# Editing a minibinder against a minor tail protein

The starting design was an 81-residue minibinder aimed at a minor tail protein, or possibly one domain of it. All structures and outcomes here were computed, so they are plausible predictions that no measurement has verified.

Target: MTIAVNATKEALAAAYAGQATHASLHTGNPGTTGANEVSGGGYARKPLTWTPGASDGATAAAQVEFDVPAGTYTHVGLWSALTGGVFVDLYDIPTDIVMSVAGKIRVTPTYTQS

Starting design: SNSSAAAAANGEGEVEVTPPQKSNSNEIMKVLSETPVGTKEQKKEAKKKLKDLRKKLKKEGKPPGSDAIWKVAYSLIDAAS

The binder's opening loop lay along the target and led into a strand, where V15 and V17 paired with the backbone of target R106, T108 and T110. Binder helices set M29, I69, V72 and L76 against the target helix spanning V5 to Q19. Binder P63 rested on target F87 and D89.

1. The first candidate carried A6M, A9L and T18Q. A6 had made backbone hydrogen bonds with target D96 and V98, while A9 and T18 only grazed the target. Predicted binding was essentially unchanged, and the start remained the running best. M6 kept those bonds and added packing on target T95, while binder S66 lost its hydrogen bonds to target Q19, perhaps offsetting the addition.

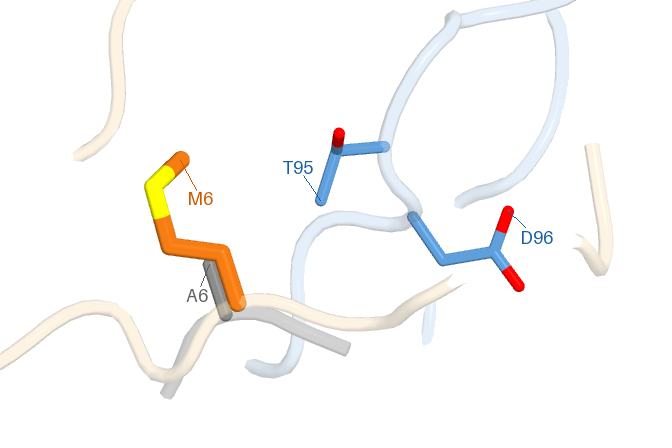
A6M beside target T95 and D96, with the old side chain gray, the new one orange and target residues blue. Each close-up shows one of several predicted models, with close polar atoms joined by dashes; only those that persist from model to model count as bonds in the text.

2. Next came E14W, P20F and G38I. E14 had contacted target Q63 and R106; the other two had touched little. The prediction stayed about level, and the edits were dropped. F20 settled against target V76, L78, Y91 and P109, but the binder shifted and its opening loop lost backbone bonds, suggesting an even trade.

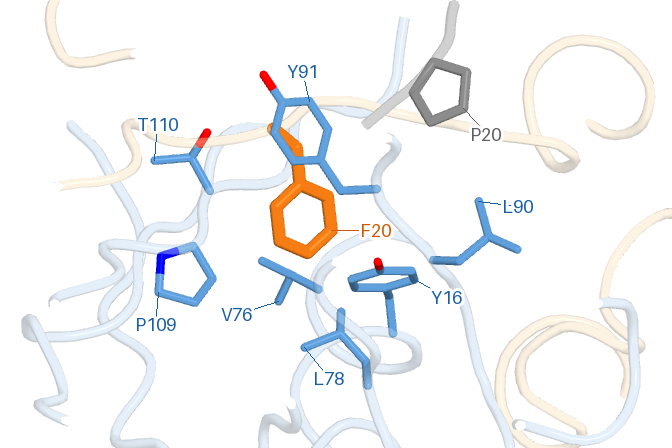
P20F near target V76, L78 and Y91, with the old binder overlaid on the new pose.

3. N2S, P19V and P63N replaced residues lying on target P94, Y91 and F87, respectively. Predicted binding was weaker. No reliable placement emerged, so new contacts could not be read. Proline restricts the backbone, and removing two may have loosened the binder's loops.

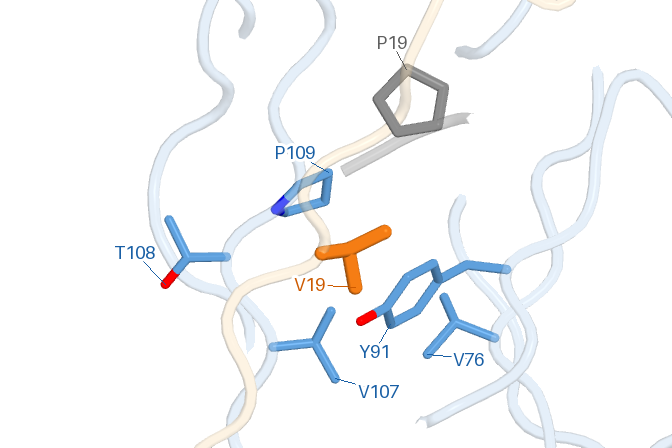
P19V near target V76, Y91 and V107, with the binders overlaid.

4. G11Y, V15Y and M29S changed a glycine bonded to the backbone of target K104, a valine on target I97 and V107, and a methionine spread across the target helix. Predicted binding hardly moved, so the start was retained. Y15 still met target I97, and S29 hydrogen-bonded to target Q113 and S114, possibly compensating for lost packing.

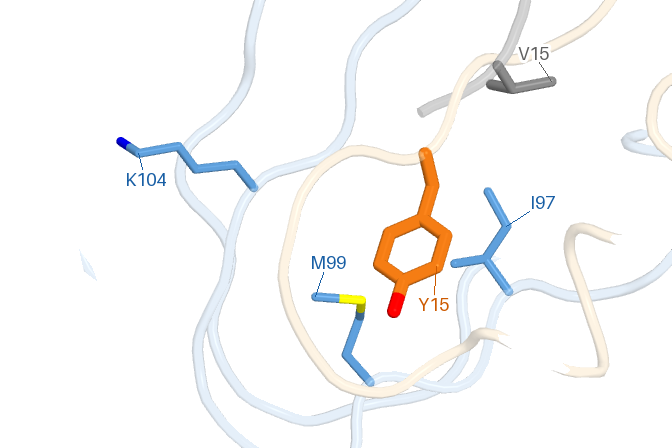
V15Y near target I97, M99 and K104, with the binders overlaid.

5. This candidate combined M29H, G38Y and L76E. M29 and L76 had lain against the target helix, and G38 had brushed target M1. The predicted loss was large, with no dependable pose. Placing a charge where leucine had covered target T8 and A11 was a plausible cause, though that edit was not isolated.

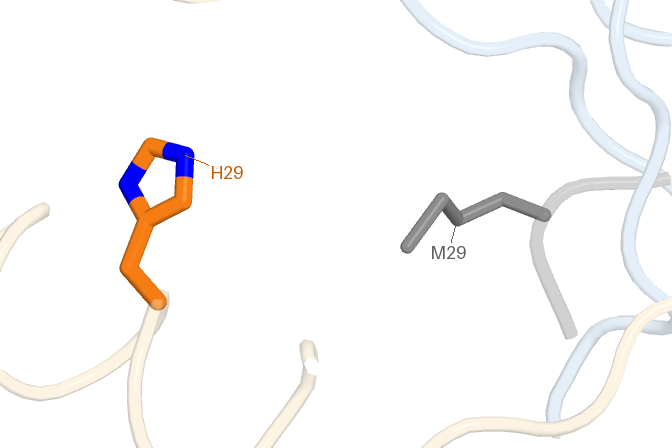
M29H, with the old binder overlaid on the new pose.

6. P20K and K22Y altered a loop where P20 had skimmed target L90 and K22 had no lasting partner. Predicted binding was stronger, making this the running best. K20 and Y22 formed backbone hydrogen bonds with target D92 and L90, respectively, and binder E14 gained a salt bridge to target R106, although the opening loop lost bonds. The benefit probably came from a better backbone path along the target strand.

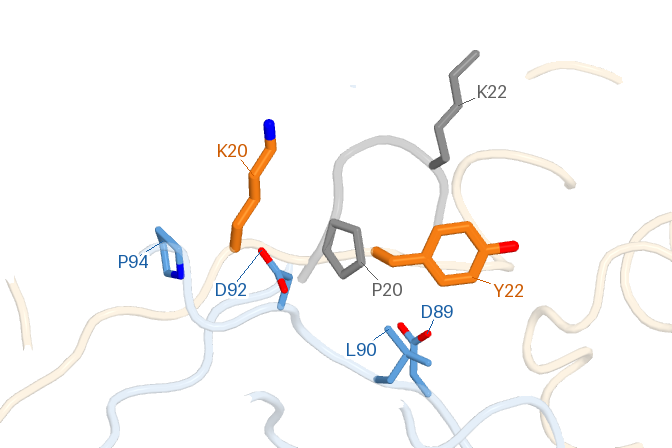
P20K and K22Y near target L90 and D92, with the binders overlaid.

7. L32A and K62H replaced a leucine resting on target I3 and a lysine grazing target G31 and T32. A predicted loss followed. A32 made no steady contact, and neighbouring binder residues I28 and M29 lost some packing. Alanine was probably too short to maintain this hydrophobic cluster.

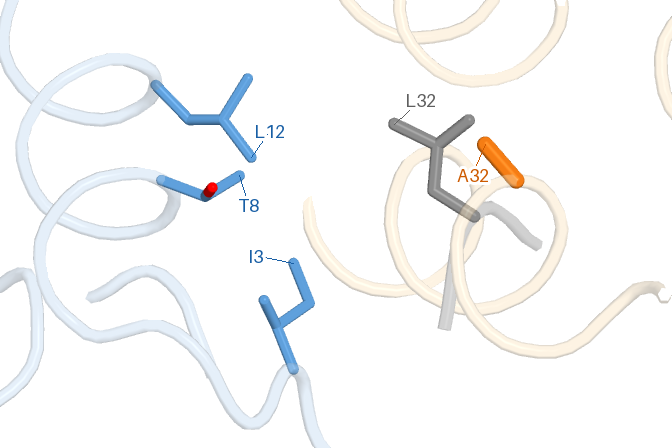
L32A beside target I3, T8 and L12.

8. E14Q and V72M changed the salt-bridge partner of target R106 and a valine on target A11 and A15. Binding was predicted to weaken. Q14 still lay against the arginine but lacked the charge pairing, while M72 also reached target L12. Either the missing charge or crowding between helices could explain the result.

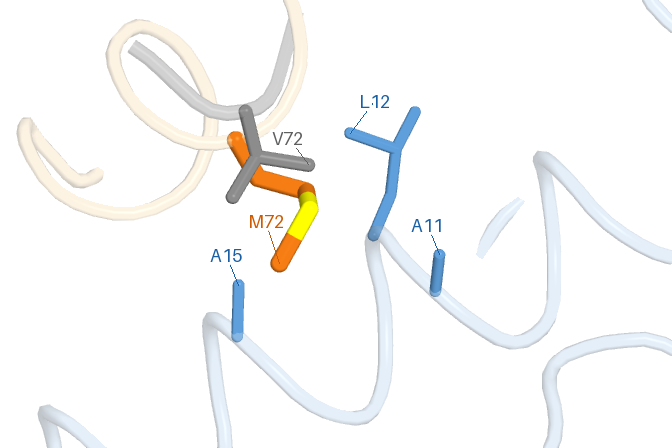
V72M beside target A11, L12 and A15.

9. The next edits were E12N and Q21N. E12 had no stable contact by then, whereas Q21 lay on target Y91 and Y111 and bonded to the backbone of target T112. Predicted binding was similar, and the running best stood. N21 made only glancing contact, and binder K20 lost its bond to target D92. The contacts did not explain why this cost so little.

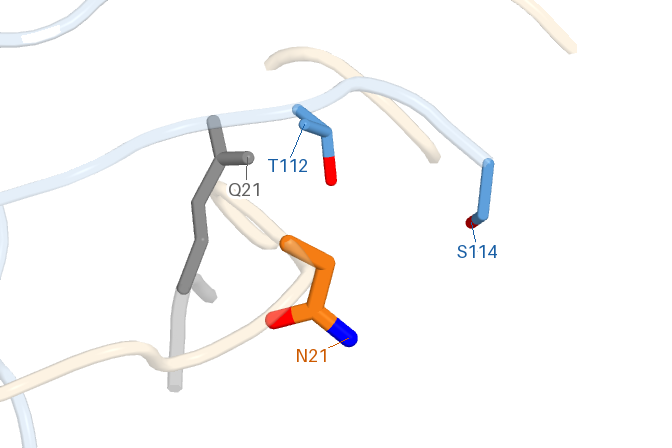
Q21N near target T112 and S114, with the binders overlaid.

10. N2S, A5L and S23Y altered two unengaged residues and a serine on target Y111. The result was a predicted loss. Y23 lay on target Y16 instead, while binder N24 and N26 lost hydrogen bonds to the target backbone. The bulky ring may have displaced its neighbours.

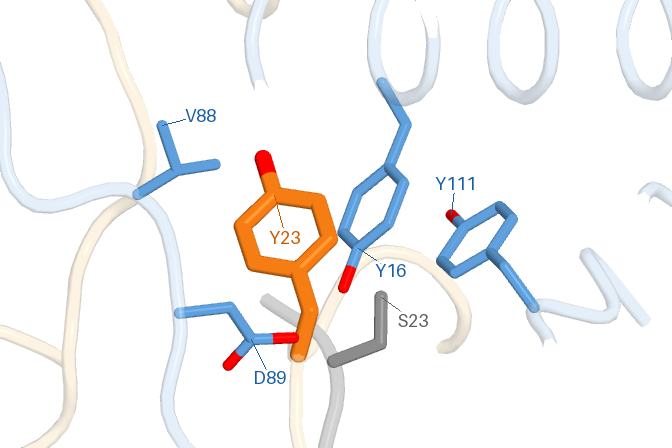
S23Y among target Y16, V88, D89 and Y111.

11. A9P, T35S and V37L came together. Only V37 had been firmly engaged, bonding to the backbone of target M1 and touching target T2 and I3. A predicted gain made this the running best. L37 kept the contacts with target M1 and I3, while P9 and S35 touched little. Leucine may have fitted more snugly, but the contacts offered no clear explanation.

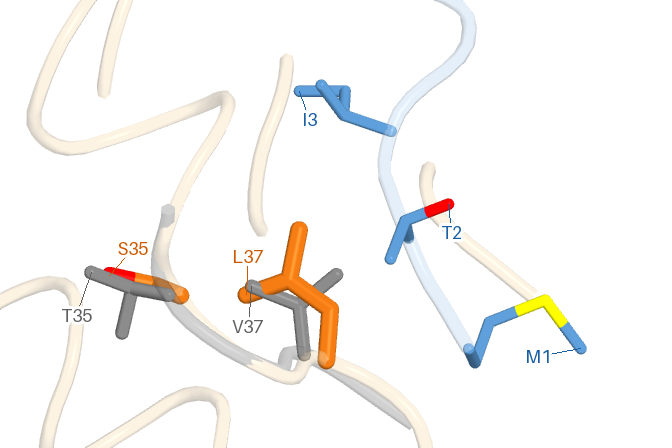
V37L and T35S beside target M1, T2 and I3.

12. E16F, S66F and A68T replaced the hydrogen-bond partners of target Q63 and Q19, plus an alanine against that same Q19. Predicted binding was much weaker. F16 met target T108, F66 spread over target Y16, Q19 and V88, and T68 bonded to target Q19. Binder I69, however, lost its hold on target Y16 and Q19, suggesting that larger neighbours had pushed it away.

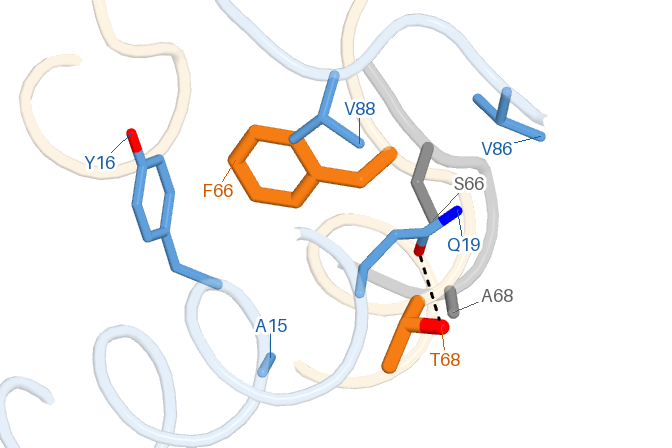
S66F and A68T beside target A15, Y16, Q19 and V88.

13. This candidate carried N2S, Q21F and N26D. N2 had been peripheral, Q21 had rested on target Y91 and Y111, and N26 had met target Q113 and S114. There was a large predicted loss. Yet F21 packed broadly, including on target V76, L78 and Y91, and D26 bonded to target S114. These contacts did not explain the loss, and show why a richer-looking interface can mislead.

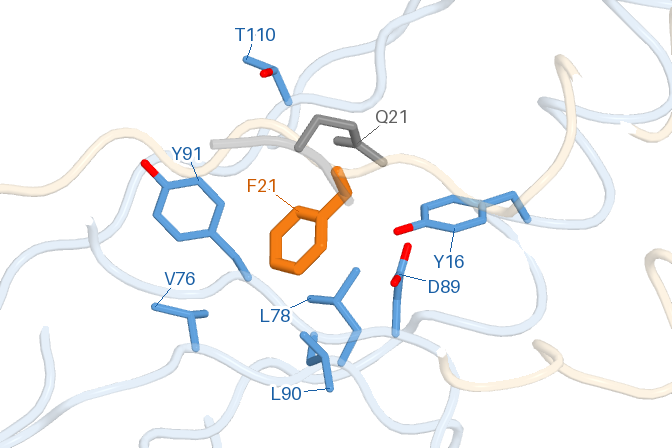
Q21F among target V76, L78, L90 and Y91.

14. K20R and I69N changed a lysine paired with the backbone of target D92 and an isoleucine on target A15, Y16 and Q19. Predicted binding fell sharply, and the binder's position became uncertain. Arginine preserves lysine's charge, so the polar asparagine at a hydrophobic contact seemed the likelier cause.

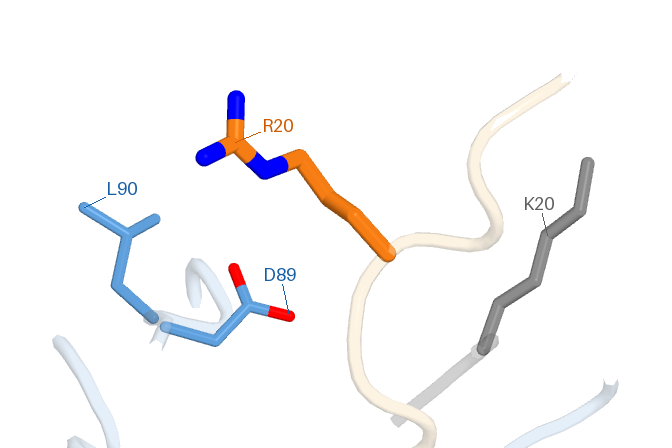
K20R near target D89 and L90, with the binders overlaid.

15. P9A, N24F and S25V followed. P9 and N24 had only brushed the target, and S25 had touched target Y111. Binding was predicted to be stronger, and this became the running best. The restored A9 was unengaged, F24 lay on target D89, and V25 reached target L12, Y16 and Y111. Valine probably suited this hydrophobic patch better than serine, though the edits' shares could not be separated.

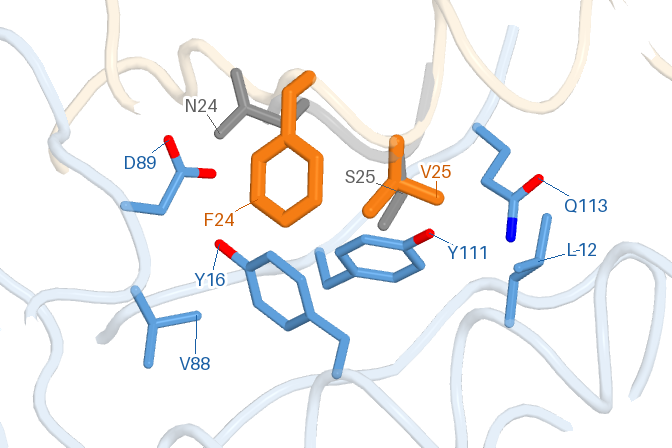
S25V and N24F beside target L12, Y16, D89 and Y111.

16. Q21F and P63N replaced a glutamine contacting target Y91, Y111 and T112 and a proline on target F87, D89 and L90. The predicted loss was large, leaving no trustworthy arrangement to inspect. Each edit had appeared in an earlier predicted loss, so either or both may have contributed.

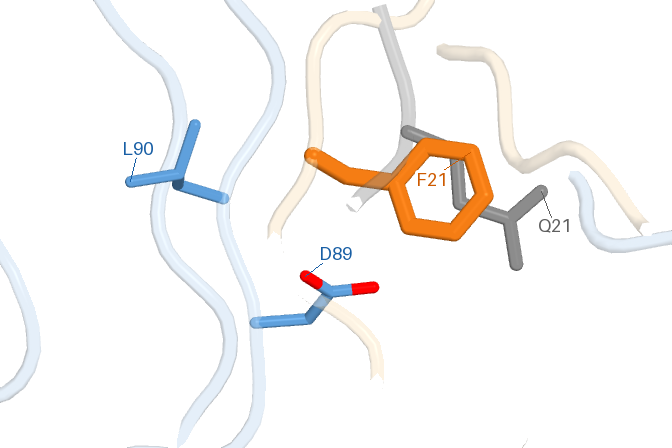
Q21F near target D89 and L90, with the binders overlaid.

17. A7K, S66E and A68G altered an alanine skimming target V98 and two residues against target Q19. Predicted binding weakened. E66 touched target Q19 and V86 without the hydrogen bond, and K7 and G68 had no lasting contacts. A looser fit around target Q19 was a likely reason, and glycine also tends to destabilize helices.

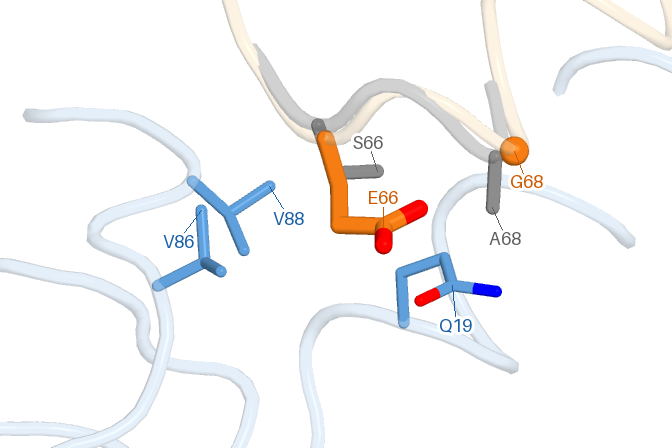
S66E and A68G beside target Q19, V86 and V88.

18. S3F, A9V and S66R changed two largely free loop residues and the serine bonded to target Q19. Predicted binding was far weaker, and the binder could not be placed reliably. Every larger residue tried at position 66 had accompanied a predicted loss, suggesting limited room, although none was tested alone.

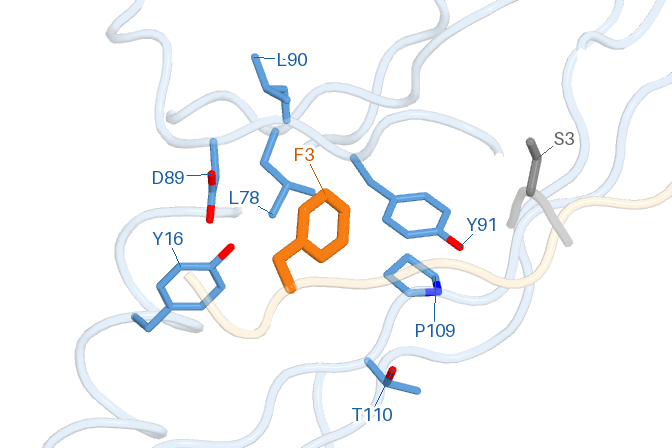
S3F near target L78, L90 and Y91, with the binders overlaid.

The overall best was candidate 15, with a large predicted gain over the start and a confidently modelled interface. It carried P20K, K22Y, N24F, S25V, T35S and V37L.

Final design: SNSSAAAAANGEGEVEVTPKQYSFVNEIMKVLSESPLGTKEQKKEAKKKLKDLRKKLKKEGKPPGSDAIWKVAYSLIDAAS

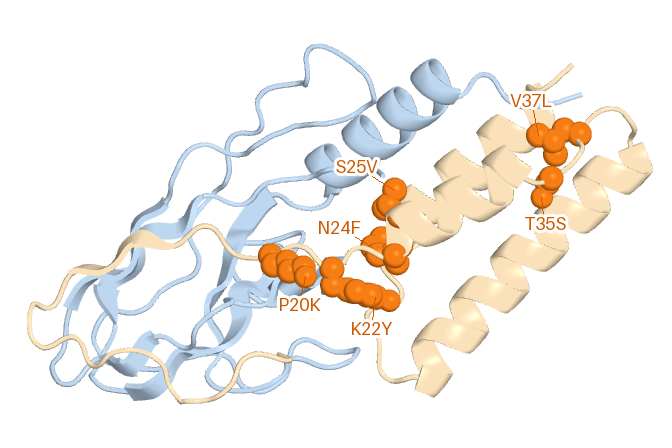
The final complex, with the target pale blue, the binder pale orange and side chains that differ from the start as orange spheres.

The predictions favored a binder that paired its backbone with the target's strands: positions 13, 15 and 17 along target K104 to T108, and positions 20 and 22 along target D92 and L90. Glutamate at binder position 14 complemented target R106, although tryptophan was tolerated in one early combination. The opening loop appeared to matter little.

Against the target helix and nearby I3, the predictions favored hydrophobic side chains at binder positions 25, 32, 37, 69, 72 and 76. They also favored keeping proline at 63 and small residues at 66 and 68, with serine hydrogen-bonding to target Q19. They argued against aromatic rings at binder positions 21 and 23, a shortened side chain at 32, bulk at 66, and polar or charged residues at 69 and 76. Because every candidate combined edits, each of these preferences remains an inference.